# Fitting a nanobody to a methylmalonyl-CoA mutase domain

The surface in question combines stretches of helix, strand and loop with a C-terminal tail rich in alanine, valine and proline. It belongs to a methylmalonyl-CoA mutase domain-containing protein from Actinomycetes.

Target sequence: MSSRVLIAKPGLDGHDRGAKIVARTLRDAGFEVVFTGIRQRVDTIVATALQEDVAVVGLSILSGAHLALTTRVVEGLRAAGAEDIAVVVGGTIPPDDVPRMKAAGAAAVFPTGTPLDAIVAQMRALTAVVPASPATP

Starting nanobody: QVQLVESGGGLVQAGDSLRLSCAASGRTFSIMPLGWFRQAPGKERERVASINHNSSKTDYADSVKGRFTISRDNAKRTLYLQMNTLKPEDTAVYYCAALDIDRNYYWGQGTQVTVSS

The two are predicted to dock like this:
């Protein structure tokens, strides 16, 4: 059974070309993708994630509000009892913000320029089981 | 970072049941894939069961399928292994494992399960 992913653009960001490319790439990789369109409210993103029973919420944020919007989505999912929905964030994210984004609850962060195959690989890792042959460090 | 502590092991007779628990610390537990591994004396560590972050996917070693059940409770940050119809061949140290997005493994210290005939 394929994993379902929600791709959303919260806030006042109207740029959807990158999000559409990511959504198409994930569909080609076998994910079931729900795309909510642009300028979505945080509470709508959370409600849609619950209604669609997604494994992952992907946020595409180019506005600079990435930390605040990520925090609100993670907190909204937690408040709804859905801590098992992973949040990933892509867009114009300065490298120095990545640790803060992860501390806020992002499972992965994909700054502009992240290769599409790397995004697919990490999305597969988030939704997979532990491999049968452990690579013990 | 995640710390894992197993409990629930012990000495039992063939045919008995045991339930292992793994308590986790760390904010990212609920989004990590988890697994139970075991290592018998003189053998390599092997995966017994695994479960993804939202419990929608599970996998089992052939030797335990139908007897063992993996589950997780993300609110309690706990992983479980229900072991039914135990056999002497199940004797091993059982380890809880978590895998982060960067593919780093986090291991517990292990809990001994000994099944006598």
């Amino acid at each position: 059974m394929s994993s379902r992913v929600l791709i959303a653009k919260p806030g006042l960001d109207g740029h959807d070309r990158g999000a559409k490319i990511v959504a198409r790439t994930l569909r080609d990789a076998g994910f079931e993708v729900v795309f909510t369109g642009i300028r979505q409210r945080v509470d709508t993103i959370v409600a849609t994630a619950l209604q669609e029973d997604v494994a992952v919420v992907g946020l595409s944020i180019l506005s600079g509000a990435h930390l605040a919007l990520t925090t609100r989505v993670v907190e909204g999912l937690r408040a709804a009892g859905a801590e098992d929905i992973a949040v990933v964030v892509g867009g114009t994210i300065p490298p120095d913000d990545v640790p803060r984004m992860k501390a806020a609850g992002a499972a992965a962060v994909f700054p502009t320029g992240t290769p599409l195959d790397a995004i697919v690989a990490q999305m597969r890792a988030l939704t997979a089981v532990v491999p049968a042959s452990p690579a013990t460090p | 970072q995640v710390q894992l502590v197993e409990s629930g092991g012990g000495l039992v007779q063939a045919g008995d049941s045991l339930r292992l628990s793994c308590a986790a610390s760390g904010r990212t537990f609920s989004i990590m894939p988890l697994g139970w591994f075991r290592q018998a004396p003189g053998k390599e560590r092997e995966r017994v069961a695994s479960i993804n972050h939202n419990s929608s996917k599970t996998d089992y070693a052939d030797s335990v399928k139908g007897r063992f059940t993996i589950s997780r409770d993300n609110a309690k940050r706990t992983l479980y292994l229900q072991m039914n119809t135990l056999k002497p061949e199940d004797t091993a140290v059982y380890y809880c494992a978590a895998l982060d997005i960067d593919r780093n493994y986090y291991w517990g210290q292990g809990t001994q399960v000994t099944v006598s005939s």

All structures and outcomes here are computed rather than measured, and real binding may differ. Residues are numbered sequentially along each chain, not by an antibody scheme. Each trial makes swaps in the best nanobody so far, the incumbent, and is compared with it.

## CDR2 and the target's tail

What does N52S do to a starting design that has no reliable placement on the target, and so no known partners for N52 in CDR2? Computed binding goes up, and the variant becomes the incumbent. The nanobody now takes a defined position, with S52 grazing target T127, A128 and V129. Since serine makes so little contact, its advantage probably lies in being small enough to let the tail settle alongside.

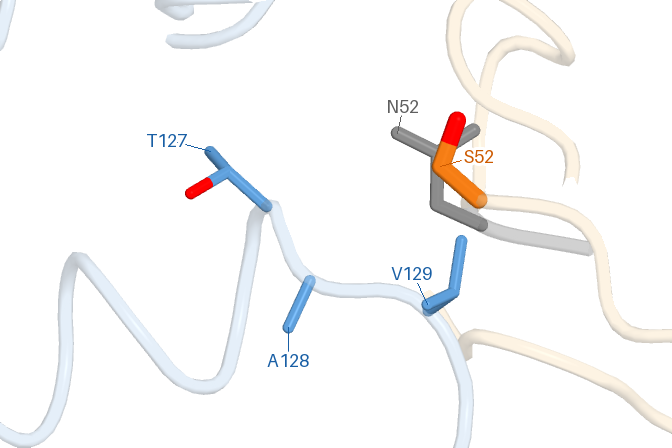
N52S beside target T127, A128 and V129, with the old side chain gray, the new one orange and the target's residues blue. Only one of the repeated predictions is pictured each time, with dashes for its possible hydrogen bonds; only those that persist from model to model count as bonds in the text.

Binder K57 hydrogen-bonds to target S3 and the backbone of T127, while I101 in CDR3 rests on target Q122 and L126. How does K57R+I101V fare? It underperforms in silico. R57 bonds to the backbone of target M1 instead, V101 keeps isoleucine's partners, and binder P33 gains contact with target A128. The rerouted bonding casts suspicion on arginine, though this pair alone cannot settle the matter.

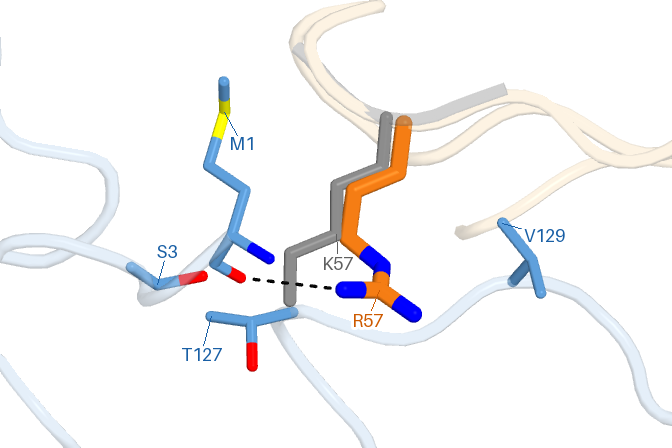
K57R with target M1, S3, T127 and V129.

What about G35N+S50Y, where binder G35 skims target V130 and binder S50 lies against V129 and V130? The modelled interface deteriorates sharply, leaving no dependable binding position. Both swaps add bulk where the tail runs close, so crowding is a plausible cause.

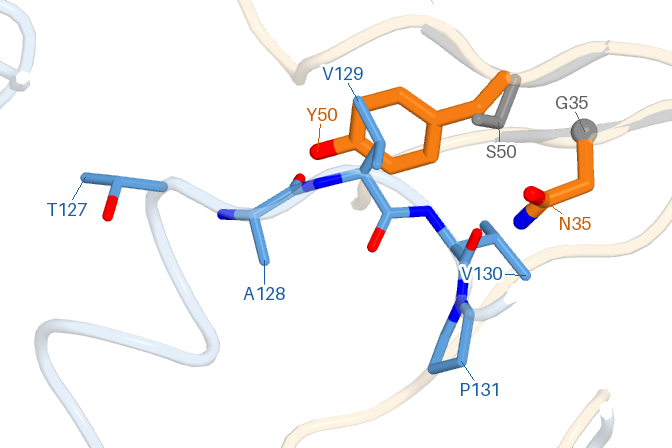
G35N+S50Y laid onto the incumbent's pose, along target T127 through P131.

What happens with K57R by itself, replacing the lysine that bonds to target S3 and T127? Computed binding goes down. Arginine keeps the bond to the T127 backbone but loses the one to S3. The charge is unchanged, so the longer side chain and its broad, flat tip may simply fit less well.

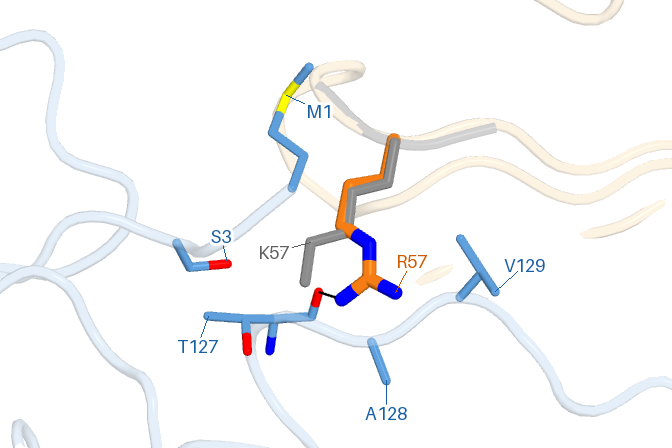
K57R alone, near target M1, S3 and T127 through V129.

In CDR3, Y105 leans on target V130 and P134, and in CDR1, L34 just reaches V130. Where does L34N+Y105P lead? The variant underperforms badly in silico and cannot be placed with confidence. Proline removes an aromatic face suited to the nonpolar tail and constrains the backbone, while asparagine may unsettle the base of CDR1. Either could be responsible.

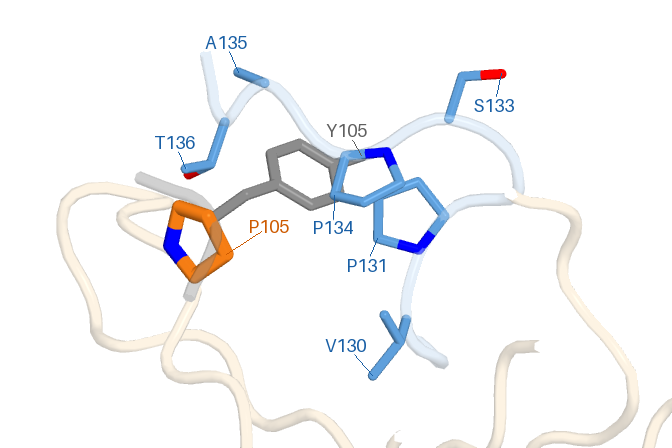
Y105P beside target V130, P131 and P134.

And N54T+Y105R, which changes the same tyrosine along with a CDR2 asparagine resting on target D84? Computed binding falls steeply, again without a settled arrangement. A charged arginine is probably a poor substitute for a ring lying on valine and proline, but the swap at 54 may contribute too.

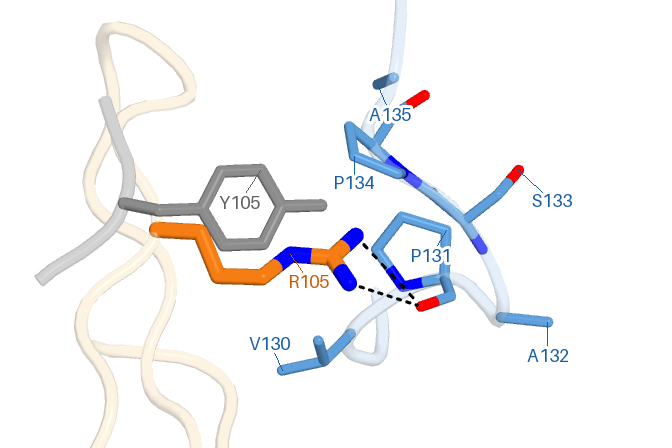
Y105R along the target's tail from V130 to A135.

Binder S50 sits against target V129 and V130, and binder D59 brushes V129. How does this nonpolar stretch receive S50W+D59L? The modelled interface deteriorates greatly, and no trustworthy complex emerges. As with tyrosine earlier, a large ring at 50 may occupy space the tail needs, although neither ring is tested alone.

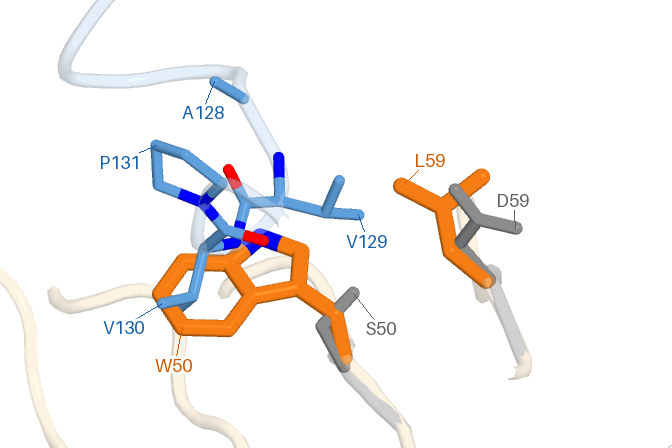
S50W+D59L overlaid on the incumbent's pose, with target A128 through P131.

## CDR1, CDR3 and the helices

What follows from M32L+I101V, given that binder M32 has no consistent target partner and binder I101 contacts target Q122 and L126? The pair outperforms the incumbent in silico and is carried forward with N52S. V101 keeps both partners and adds target A108. Binder P33 now meets target L126 and A128, and framework N74 hydrogen-bonds to target D84. Binder K57 loses its bond to target S3, so that bond appears dispensable. Such scattered changes suggest a subtle reseating of the nanobody, for which neither swap can take sole credit.

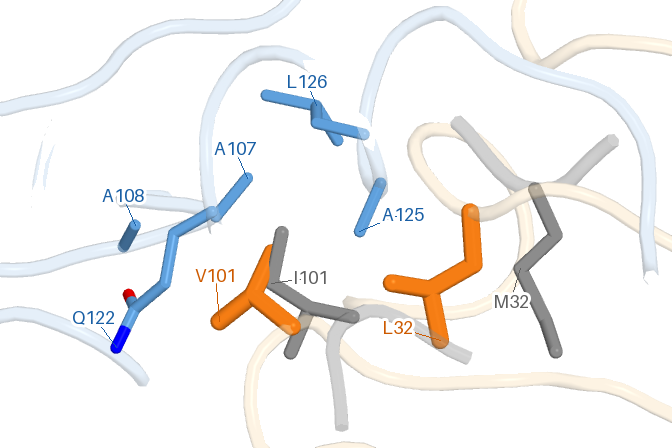
M32L+I101V with target A107, A108, Q122, A125 and L126.

In CDR1, R27 bonds to the backbone of target A103 and lies against A103 and G105, while binder K57 holds the backbone of target T127. What does R27P+K57R bring? Computed binding drops a long way, and the nanobody's position becomes uncertain. Proline cannot donate arginine's hydrogen bond and may bend the loop, probably compounding the cost already seen for K57R.

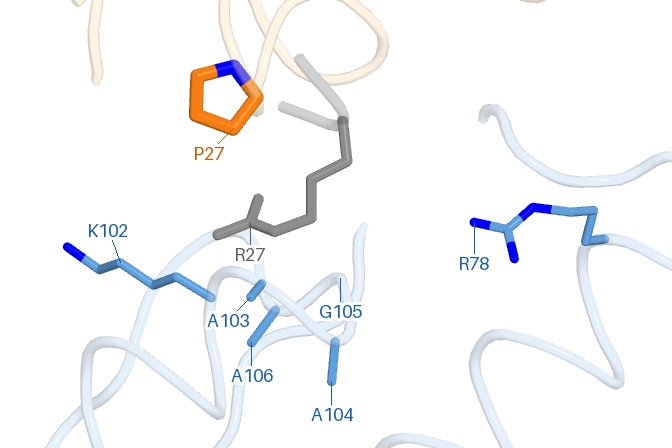
R27P near target R78 and K102 through A106.

Binder L34 only grazes target V130, and binder R103 only grazes target P137. Does L34K+R103I matter? It does: the modelled interface improves, and both swaps join the incumbent. The new residues also make only faint contact, K34 with target V130 and I103 with target A125.

The larger change lies along CDR1. R27 forms a salt bridge with target E75, and T28 hydrogen-bonds to the backbone of target K102 and A106. In exchange, binder I31 leaves target A107, and binder P33 leaves target A128 and V129. The loop seems to trade some packing for well-placed polar bonds, though which swap drives this is unresolved.

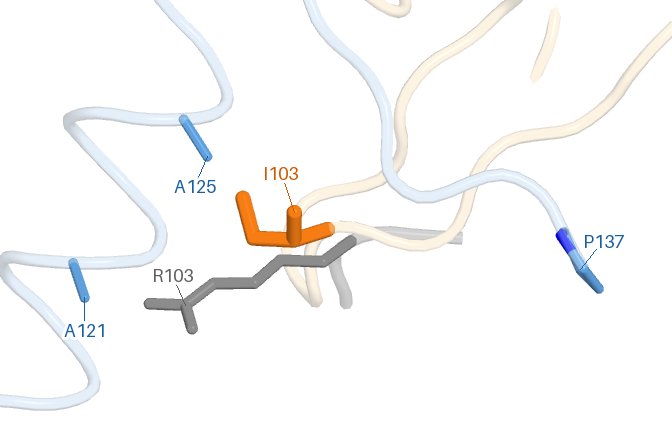
R103I with target A121, A125 and P137.

How does CDR1 respond to I31V+L32F, when I31 rests on target D84 and A86 and L32 lightly meets target L126? This variant underperforms in silico. V31 retains A86 but loses D84, F32 presses on target A107 and L126, and binder P33 regains target A128. Added contact evidently guarantees nothing. Isoleucine's reach may matter, or the ring may sit awkwardly.

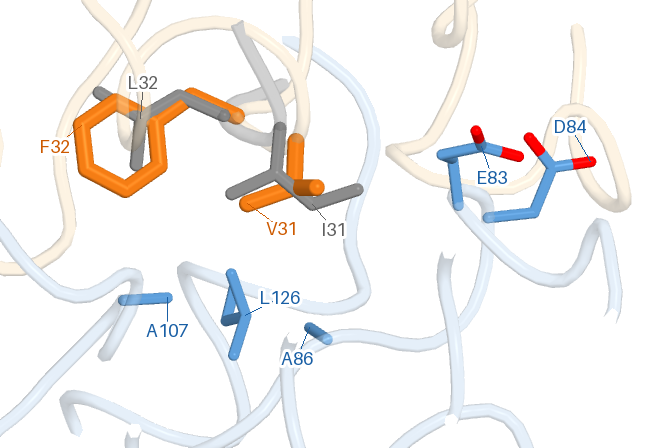
I31V+L32F among target E83, D84, A86, A107 and L126.

Binder N54 touches target D84, and binder V101 nestles against target A108, Q122 and L126. Which way does N54R+V101T move the design? Computed binding goes down markedly. R54 makes salt bridges with target D53 and D84 and contacts A55 and I85, while binder S30 and I31 gain some packing. But T101 keeps only L126, and CDR1 loses both the R27 salt bridge and the T28 bonds to the target's backbone. Threonine has valine's shape with a hydroxyl in place of a methyl, which may suit this largely nonpolar patch poorly. Arginine may also pull the nanobody out of register.

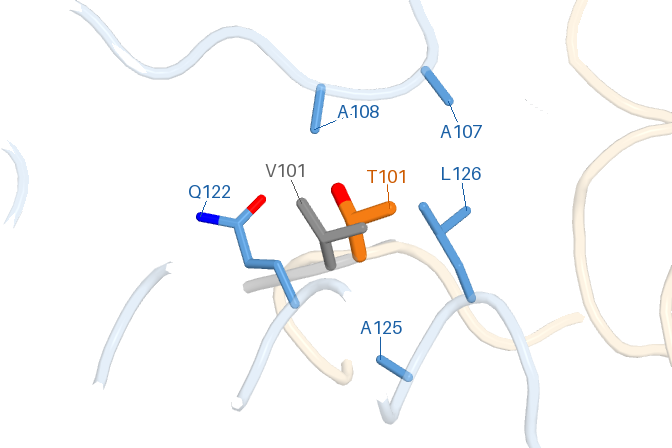
V101T facing target A107, A108, Q122, A125 and L126.

What does K34W do alone, at a binder position that scarcely reaches target V130? The modelled interface deteriorates severely. Tryptophan touches V130 just as lightly. Binder P33 recovers target A128 and V129, and framework A75 meets target E83, yet the R27 salt bridge and T28 hydrogen bonds disappear from CDR1. Position 34 thus seems to act indirectly, by setting how that loop is presented.

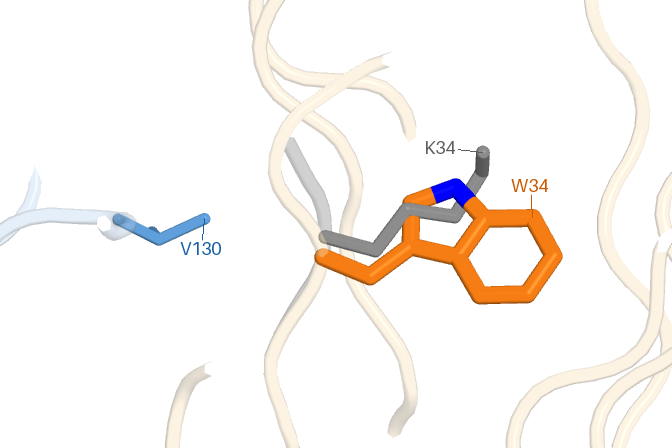
K34W next to target V130.

Binder T28 bonds to the backbone of target K102 and A106 and rests on A107, while binder N54 lies against target D84. What comes of T28A+N54R? It underperforms by a wide margin in silico. A28, with no hydroxyl, has no lasting target contact, and binder R27 loses its salt bridge. In CDR3, L99 parts from target V130 and V101 from target A108. R54 again pairs with target D53 and D84, and binder I31 and P33 gain packing. In both N54R variants, the new salt bridges apparently fail to repay what is lost elsewhere.

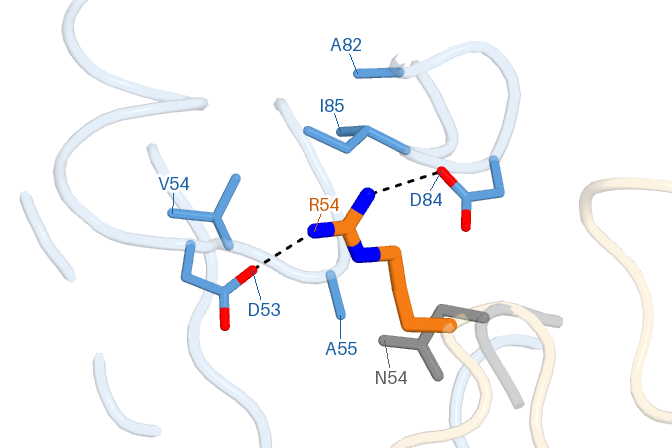
N54R among target D53, A55, D84 and I85.

## CDR2 at the base of the tail

Binder S50 now hydrogen-bonds to the backbone of target V130 and fits against that residue, while binder T58 skims target V129. How does S50D+T58L turn out? Computed binding plunges, with no credible docking. Aspartate normally cannot donate a hydrogen bond and would put a charge against the nonpolar tail. Every replacement tried at 50 is consistent with a need for something small and neutral, though each comes with another swap.

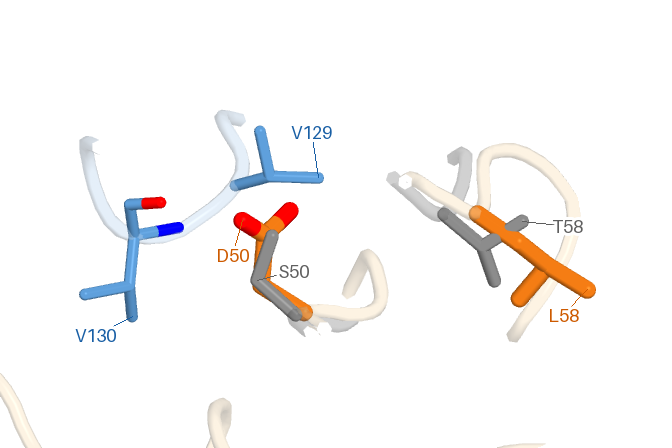
S50D+T58L placed on the incumbent's pose, beside target V129 and V130.

What of I51V+S52E, where binder I51 brushes target V129 and binder S52 lightly meets T127 through V129? The variant falls far below the incumbent in silico and lacks a reliable placement. Glutamate, like the original asparagine, is larger than serine, which supports the idea of limited room at 52. A contribution from I51V cannot be excluded.

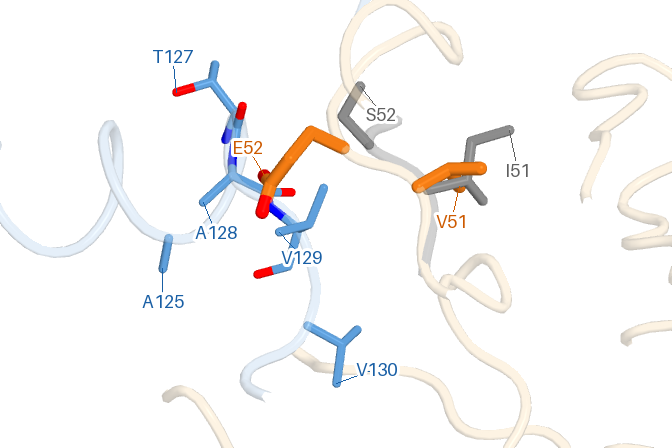
I51V+S52E superimposed on the incumbent's pose, with target A125 and T127 through V130.

Binder H53 hydrogen-bonds to the backbone of target A55 and L126 and lies against A55 and T127, whereas binder I51 hardly reaches target V129. What is the effect of I51A+H53F? The modelled interface deteriorates drastically, and the complex is no longer well defined. Phenylalanine keeps a ring but lacks histidine's bonding nitrogens, and alanine may weaken the support beneath CDR2.

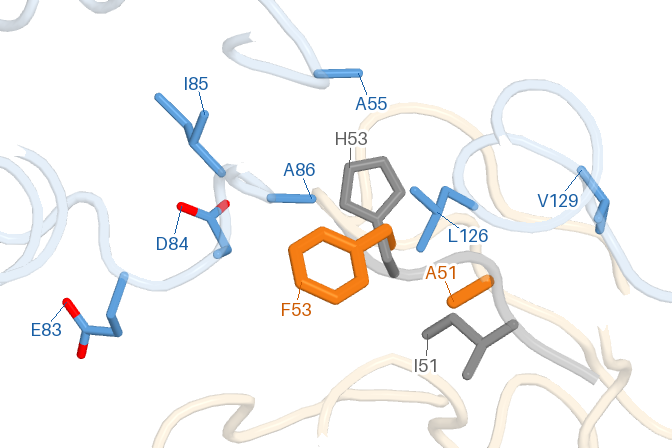
I51A+H53F with target A55, D84, L126 and V129.

## The whole interface

The best design carries M32L+L34K+N52S+I101V+R103I. It far outperforms the start in silico, and its interface is predicted with confidence.

Final nanobody: QVQLVESGGGLVQAGDSLRLSCAASGRTFSILPKGWFRQAPGKERERVASISHNSSKTDYADSVKGRFTISRDNAKRTLYLQMNTLKPEDTAVYYCAALDVDINYYWGQGTQVTVSS

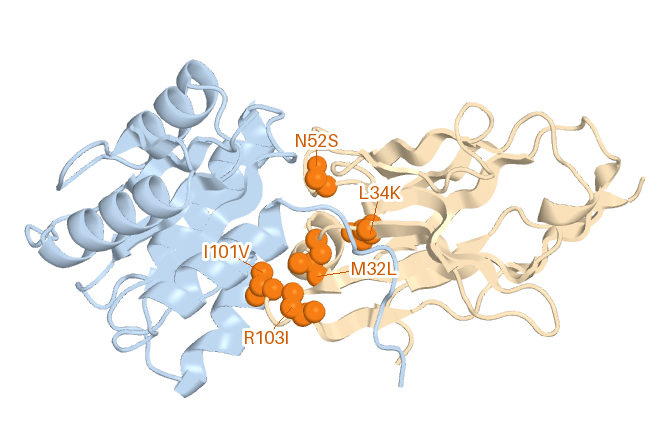
The final complex, with the target pale blue, the binder pale orange and side chains that differ from the start as orange spheres.

The predictions favor a binder that hydrogen-bonds to this target's exposed backbone. In CDR1, T28 engages target K102 and A106, while R27 bonds to target A104 and pairs its charge with E75. In CDR2, H53 links target A55 and L126, K57 holds target T127, and S50 joins framework R47 at target V130. Binder N74 and D102 add hydrogen bonds to target D84 and Q122, respectively.

Around these bonds, the models favor nonpolar side chains of fitting size. Binder F37, L99, Y105 and W107 cradle the tail around V130, P131 and P134. A compact V101 suits target A108 and L126, with binder P33 also on L126 and binder I31 on target D84 and A86. Serine is preferred at binder positions 50 and 52, and K34 with I103 accompanies the best arrangement of CDR1.

The clearest swaps to avoid are K57R and K34W, each unfavorable alone. With less certainty, the paired trials argue against bulk or negative charge at 50 and 52, a polar residue at 101, and removing the ring at 105. They also disfavor giving up the bonding groups at 27, 28 and 53, even when new contacts appear elsewhere.